# Nanobody mutations at a mixed polar and hydrophobic site on a xylosidase

A surface that mixes charged, aromatic and aliphatic side chains poses a double problem: a binder must cover the nonpolar groups while finding partners for the polar groups it takes out of water. The site examined here, on a xylan 1,4-beta-xylosidase from Bacillota (possibly a single domain of it), spread such a mixture across strands, loops and helical surface.

Target sequence: MKKKVGKTVYDTAEMTEVKRVAHGVYGDPAGYEEVLYVTESGKYFLYGIGGETSPYPAEKLVSLAKAKAAAWEKENA

Starting nanobody (VHH) sequence: QLQLVESGGGLVQAGGSMRLSCAASRNIRYMTVGWHRQAPGKQRELVAKIFKERTDYADSVKGRFTISRDNTKNTVYLQMNSLKVEDTAVYYCAAATILMDEPYWGQGTQVTVSS

This is the structural model for those sequences.
Amino acid sequence: MKKKVGKTVYDTAEMTEVKRVAHGVYGDPAGYEEVLYVTESGKYFLYGIGGETSPYPAEKLVSLAKAKAAAWEKENA
Amino acid sequence: QLQLVESGGGLVQAGGSMRLSCAASRNIRYMTVGWHRQAPGKQRELVAKIFKERTDYADSVKGRFTISRDNTKNTVYLQMNSLKVEDTAVYYCAAATILMDEPYWGQGTQVTVSS
């Protein structure tokens, strides 16, 4: 998935997957998955996608501050 | 699209108990759900939050308030015991994930604790 931040286009295909977390089982319309990525330069991105009634009925990619990425990893240990 | 409706507020004497409910229009079992309150002239503050089996409380309510959820009813509760006059506020339910810019908020329910 690609995301433009300022003038730069980031692509998850060029990032390193740090952690992948599923909430709910396959086929749960309220369930979703989140994936934390890091770029070569050390920027963090969080990807989310889920079922029709989940918070991510369409895929979403947002940048995260390093402190928020660390908090997310801790909450999902 | 997600709607949150608070209920159960009202007038209660100090030392009393009250239970608030937050009913969701959709399944919220995988979201962080929090209770916030705003007293007159004060900023809105987090009171309690629940994510899966994990709960967290503001120091001012710890030991007196309990947050819980019933996923079969898409409802989150706040049990408030040993109520004090300073607990008087409008109580708001919020549901969010880290990817959301803003939580979904309910309209609020008034809790008034009289001495």

All structures and effects were computed, and none was measured in the laboratory. Each trial mutated the best design so far, called the reference, and was compared with it. Residues were numbered sequentially along each chain, not by an antibody scheme.

## 1. p.Ala96Glu

The CDR3 mutation p.Ala96Glu was predicted to boost binding and was carried forward. The starting nanobody had no reliable placement on the target. Glu96 itself made no lasting contact with the target, so contacts did not explain the gain.

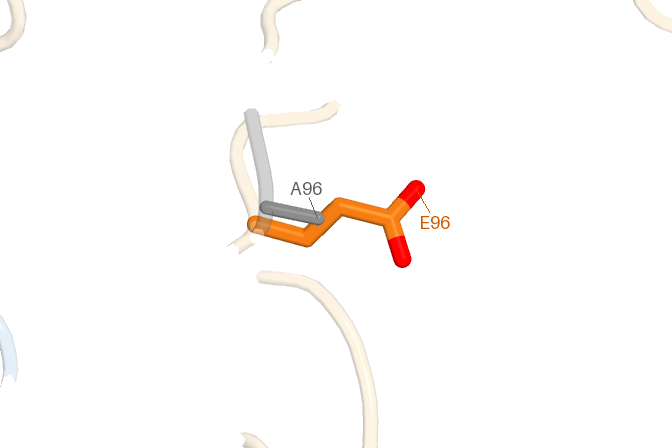
The p.Ala96Glu site, with the old side chain gray and the new one orange; target residues, blue in close-ups, were too distant to draw. In every panel, a dashed line is a polar contact in that particular model; the text counts only contacts that most of the models share.

## 2. p.Lys52Thr/p.Arg54Lys

With p.Lys52Thr/p.Arg54Lys in CDR2, the modelled interaction got far weaker. In the reference, Lys52 hydrogen-bonded to and lay against target His23, while Arg54 formed a salt bridge with target Glu75. The variant could not be placed reliably. Threonine may have been too short, or lysine a poor substitute for arginine's broad charged group, but the two effects were not separated.

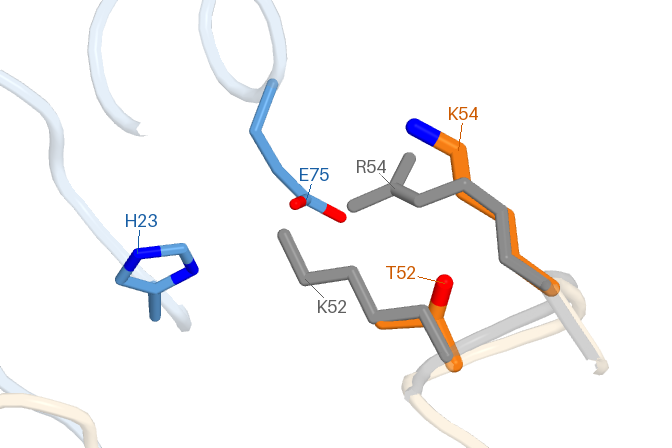
The p.Lys52Thr/p.Arg54Lys variant laid onto the reference pose, with target His23 and Glu75.

## 3. p.Lys52Arg

The CDR2 variant p.Lys52Arg was predicted to bind worse. Lysine had been hydrogen-bonded to target His23, whereas arginine left the nanobody without a dependable binding mode. Keeping the positive charge was apparently not enough in this background.

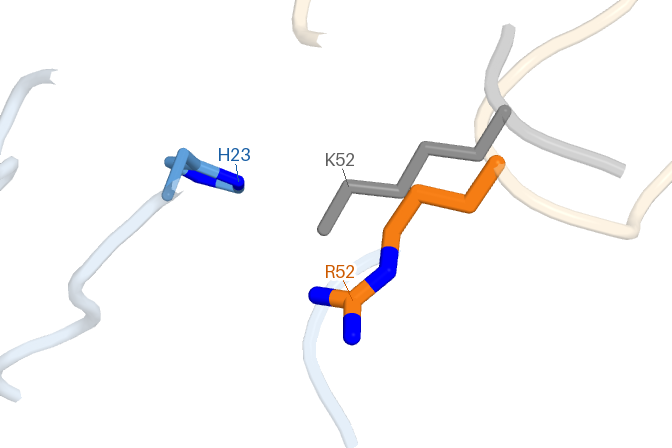
The p.Lys52Arg mutation beside target His23.

## 4. p.Ile98Pro

The modelled interaction got stronger with p.Ile98Pro in CDR3, and this variant became the reference. Ile98 had rested against target Leu46, Leu64 and Trp72; proline kept Trp72 and added Glu34. Binder Leu99 gained a backbone hydrogen bond to target Tyr56 and contact with Lys60, and binder Arg26 gained a hydrogen bond to the target Thr53 backbone. Proline restricts the backbone and may have helped seat its neighbour.

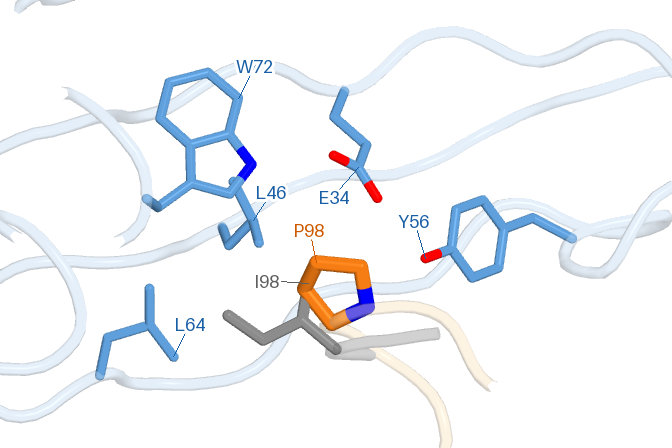
The p.Ile98Pro mutation among target Glu34, Leu46, Tyr56, Leu64 and Trp72.

## 5. p.Arg54Asp/p.Leu99Glu

The pair p.Arg54Asp/p.Leu99Glu, in CDR2 and CDR3, was predicted to diminish binding sharply. Arg54 had hydrogen-bonded to the target Glu75 backbone, and Leu99 had nestled among target Glu34, Leu46, Tyr47, Gly48, Tyr56, Lys60 and Val62. No credible complex remained. Repulsion near Glu75 and burial of a carboxylate were both plausible causes, though neither mutation was tested alone.

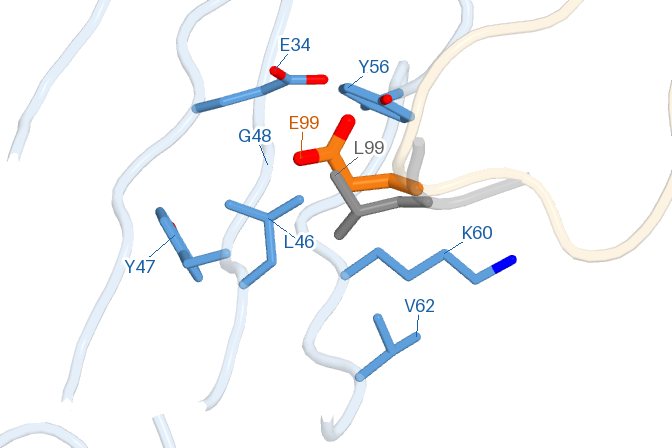
The p.Leu99Glu mutation laid onto the reference pose, with target residues including Glu34, Leu46, Tyr56 and Val62.

## 6. p.Lys52Arg

Repeated in the Pro98 background, p.Lys52Arg left predicted binding about the same and was not retained. Arginine kept the CDR2 hydrogen bond to target His23, without lysine's close packing. The contrast with trial 3 suggested that a better-seated CDR3 made this position more tolerant.

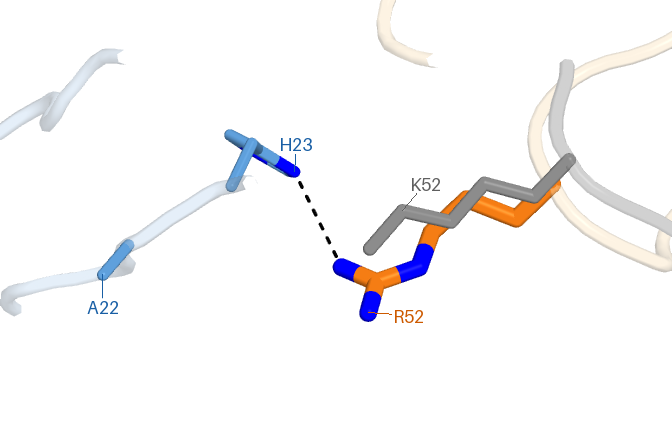
The p.Lys52Arg mutation with target Ala22 and His23.

## 7. p.Arg26Ser/p.Asn27Ile

The CDR1 variant p.Arg26Ser/p.Asn27Ile was predicted to bind far better and became the reference. Arg26 had engaged target Thr53, whereas Ser26 hydrogen-bonded to the target Ala30 backbone. Asn27 had touched only Ala30; Ile27 covered target His23, Gly24 and Ala30 and made a backbone hydrogen bond to Tyr32.

The nanobody also moved. Its Tyr30 left target Gly24, Asp28 and Ala30, while its framework residues Gln1 and Leu2 formed backbone-to-backbone hydrogen bonds with target Glu52 and Ser54, respectively. Leu2 also met target Pro55. A small residue beside a hydrophobic one may have allowed this fit, but neither mutation could be credited alone.

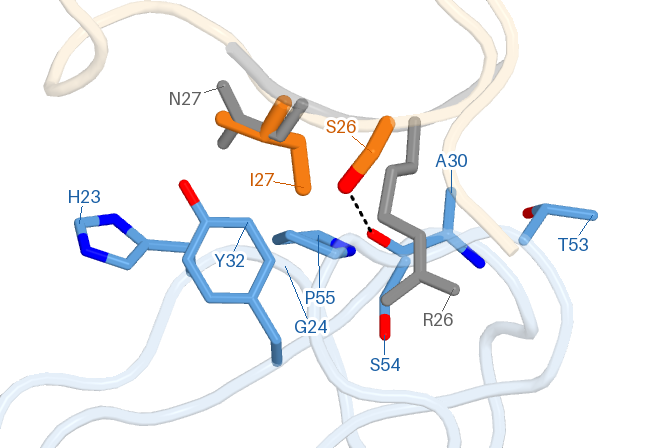
The p.Arg26Ser/p.Asn27Ile pair, with the old binder laid onto the new pose near target His23, Gly24, Ala30, Tyr32 and Thr53.

## 8. p.Leu99Tyr

In CDR3, p.Leu99Tyr made the modelled interaction much weaker. Leucine had sat among target Glu34, Leu46, Tyr47, Tyr56, Lys60 and Val62, whereas tyrosine lay against Leu46, Leu64 and Trp72. Binder Leu2 and Met31 lost packing contacts, which new hydrogen bonds from binder Pro98 and Tyr104 did not offset. The ring probably did not fit leucine's pocket.

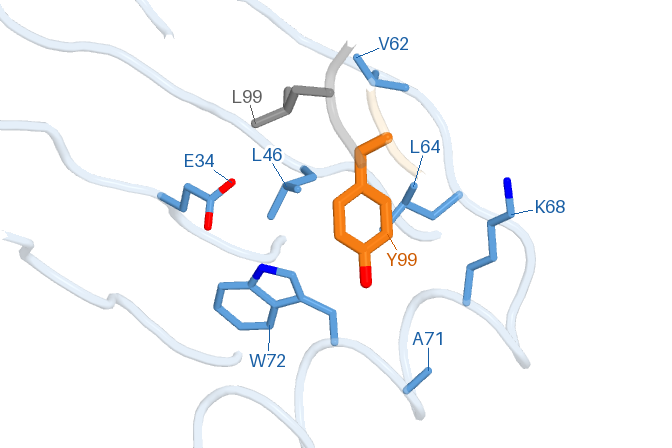
The p.Leu99Tyr mutation with target residues including Leu46, Val62, Leu64 and Trp72.

## 9. p.Tyr30Phe

Predicted binding was essentially unchanged by p.Tyr30Phe in CDR1, and tyrosine was kept. Phenylalanine preserved contact with target His23 but not Asn76, suggesting that the hydroxyl contributed little.

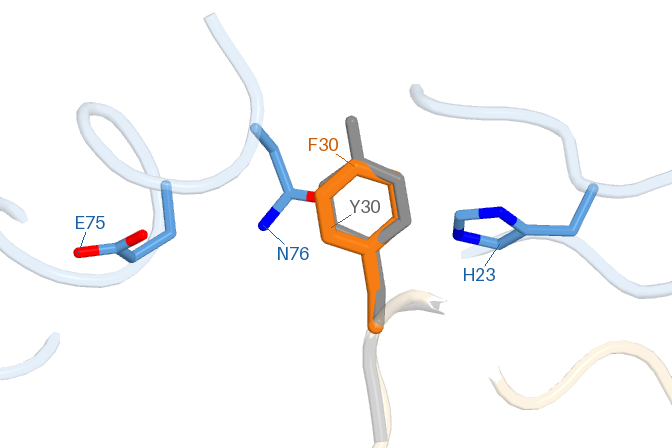
The p.Tyr30Phe mutation near target His23, Glu75 and Asn76.

## 10. p.Leu99Pro

The nanobody carrying p.Leu99Pro in CDR3 was predicted to bind far worse. Leucine's packing around target Leu46, Tyr56 and Val62 gave way to an unresolved binding mode. Proline probably could not fill the pocket and may also have distorted the loop.

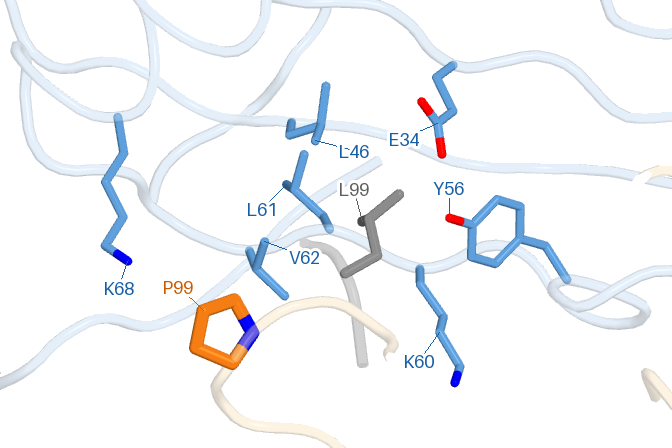
The p.Leu99Pro variant laid onto the reference pose, with target residues including Leu46, Tyr56, Lys60 and Val62.

## 11. p.Pro98Ile

The CDR3 reversion p.Pro98Ile left the modelled interaction about as strong as before, and proline stayed. Isoleucine touched target Leu64 and Lys68 instead of Leu46, and binder Leu2 lost contact with target Pro55. Proline's earlier advantage therefore seemed to depend on the background, fading once CDR1 had changed.

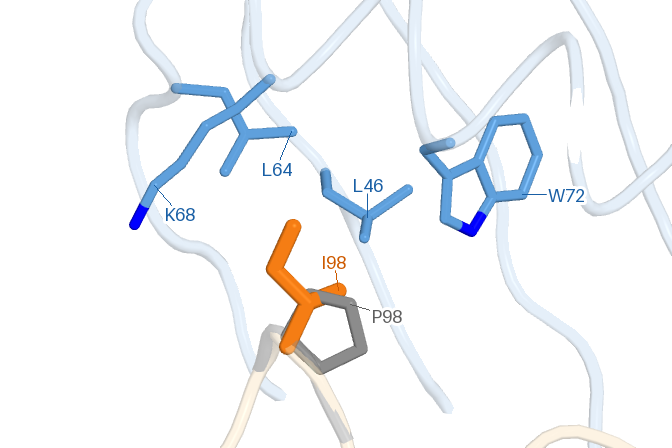
The p.Pro98Ile mutation with target Leu46, Leu64, Lys68 and Trp72.

## 12. p.Ile27Asn/p.Phe51Arg

Changing CDR1 and CDR2 through p.Ile27Asn/p.Phe51Arg was predicted to diminish binding. Asn27 kept the backbone hydrogen bond to target Tyr32 but lost isoleucine's packing against His23, Gly24 and Ala30. Arg51 touched target Glu75, as phenylalanine had, and added a salt bridge to it, while binder Lys52 lost its own. Reduced nonpolar contact, with one salt bridge merely replacing another, could explain the result, although the mutations were not separated.

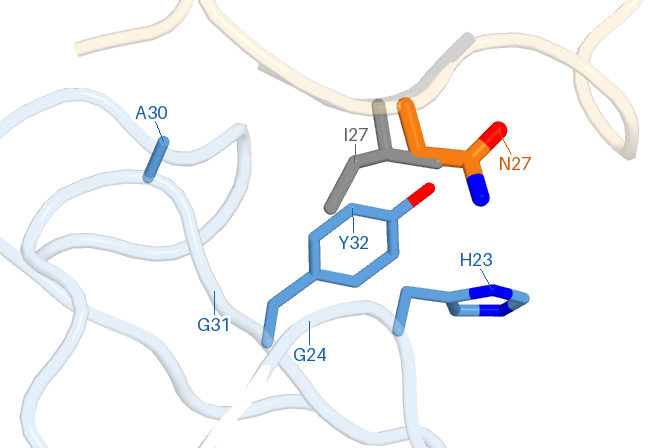
The p.Ile27Asn mutation with target His23, Gly24, Ala30, Gly31 and Tyr32.

## 13. p.Phe51Leu

The CDR2 variant p.Phe51Leu was predicted to bind about as well as the reference and was not adopted. Both side chains lay against target Glu75, so an aromatic ring appeared unnecessary. The salt bridge from binder Lys52 to Glu75 disappeared without evident cost.

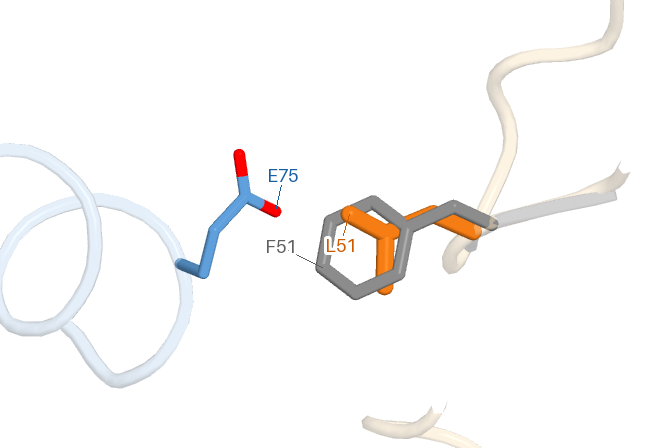
The p.Phe51Leu mutation beside target Glu75.

## 14. p.Ser26Gly

In CDR1, p.Ser26Gly had no appreciable effect on predicted binding, and serine remained. Glycine lost the hydrogen bond to target Ala30 and only grazed that residue and Thr53. Binder Ser25 also lost its hydrogen bonds to Thr53, while binder Ile27 gained packing against target Tyr32. Small size may have mattered more here than serine's hydroxyl.

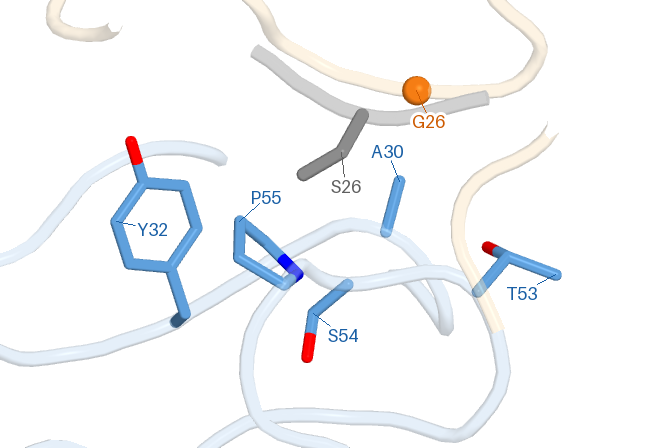
The p.Ser26Gly mutation with target Ala30, Tyr32, Thr53, Ser54 and Pro55.

## 15. p.Leu99Lys

With p.Leu99Lys in CDR3, the modelled interaction got far weaker. Leucine had occupied the pocket around target Leu46, Tyr56 and Val62, but the lysine variant found no convincing placement. Despite the nearby target Glu34, burying a charge there was probably too costly.

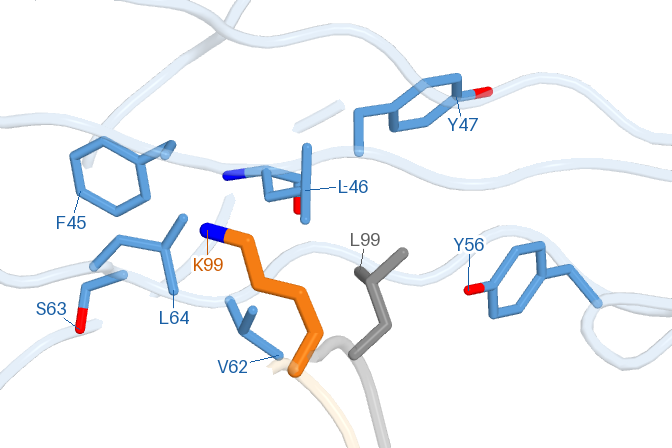
The p.Leu99Lys variant laid onto the reference pose, with target residues including Leu46, Tyr47, Tyr56 and Val62.

## 16. p.Lys52Gln/p.Pro98Trp

The CDR2 and CDR3 variant p.Lys52Gln/p.Pro98Trp was predicted to bind worse. Gln52 retained the hydrogen bond to the target Glu75 backbone but lost the salt bridge. Trp98 extended beyond proline's partner, target Leu46, to Lys68, Ala71 and Trp72, while binder Leu2 and Tyr30 lost contact with target Pro55 and Asn76, respectively. Either the lost charge or the added bulk could have been responsible.

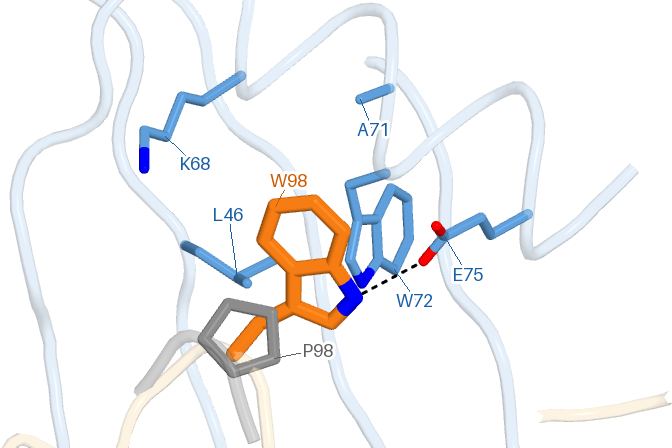
The p.Pro98Trp mutation with target Leu46, Lys68, Ala71, Trp72 and Glu75.

## 17. p.Ser26Met

The CDR1 mutation p.Ser26Met was predicted to diminish binding greatly. Methionine exchanged the hydrogen bond to target Ala30 for contact with Thr53, and the nanobody shifted. Binder Tyr30 gained contacts with target Gly24 and Tyr32, but binder Gln1 and Leu2 lost their hold on target Glu52, Ser54 and Pro55. This resembled the earlier Arg26 arrangement, suggesting that long side chains here kept the nanobody's N-terminus from docking.

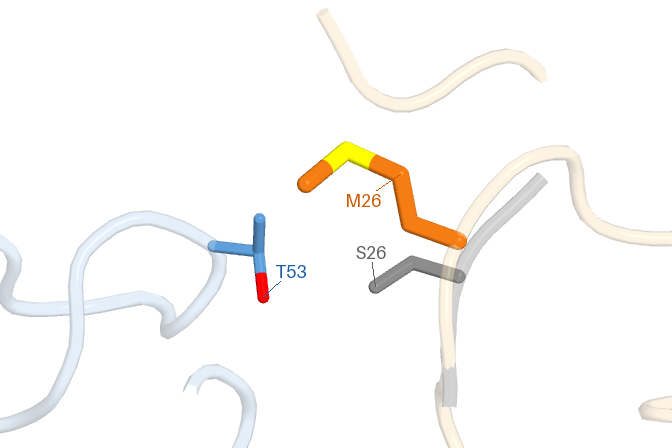
The p.Ser26Met mutation near target Thr53, with the old binder laid onto the new pose.

## Final design and site preferences

The best design came from trial 7 and carried p.Arg26Ser/p.Asn27Ile/p.Ala96Glu/p.Ile98Pro. It was predicted to bind far better than the starting nanobody, through a confidently modelled interface.

Final sequence: QLQLVESGGGLVQAGGSMRLSCAASSIIRYMTVGWHRQAPGKQRELVAKIFKERTDYADSVKGRFTISRDNTKNTVYLQMNSLKVEDTAVYYCAAETPLMDEPYWGQGTQVTVSS

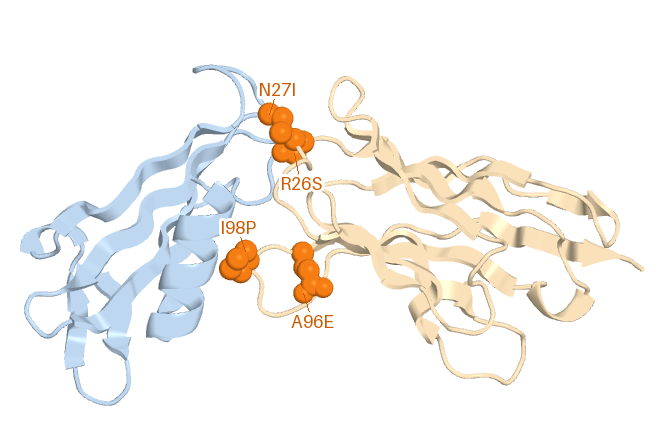
The final complex, with the target pale blue, the binder pale orange and the mutated side chains as orange spheres.

The predictions most clearly favored leucine at binder position 99, in the pocket around target Leu46, Tyr56 and Val62. They also favored a small residue, serine or glycine, at position 26, alongside a hydrophobic Ile27 against target His23, Gly24 and Ala30. That combination accompanied backbone pairing of the binder's N-terminus with target Glu52 and Ser54.

Basic residues at binder positions 52 and 54 suited target Glu75, although the Lys52 salt bridge appeared dispensable. Binder Glu96 helped without a steady contact. In the final background, position 30 accepted tyrosine or phenylalanine, position 51 phenylalanine or leucine, and position 98 proline or isoleucine.

The predictions argued against tyrosine, proline or a charge at position 99, and against a long side chain at position 26. Removing positive charge from CDR2 or placing tryptophan at position 98 also looked unfavorable, though only on the evidence of paired mutations.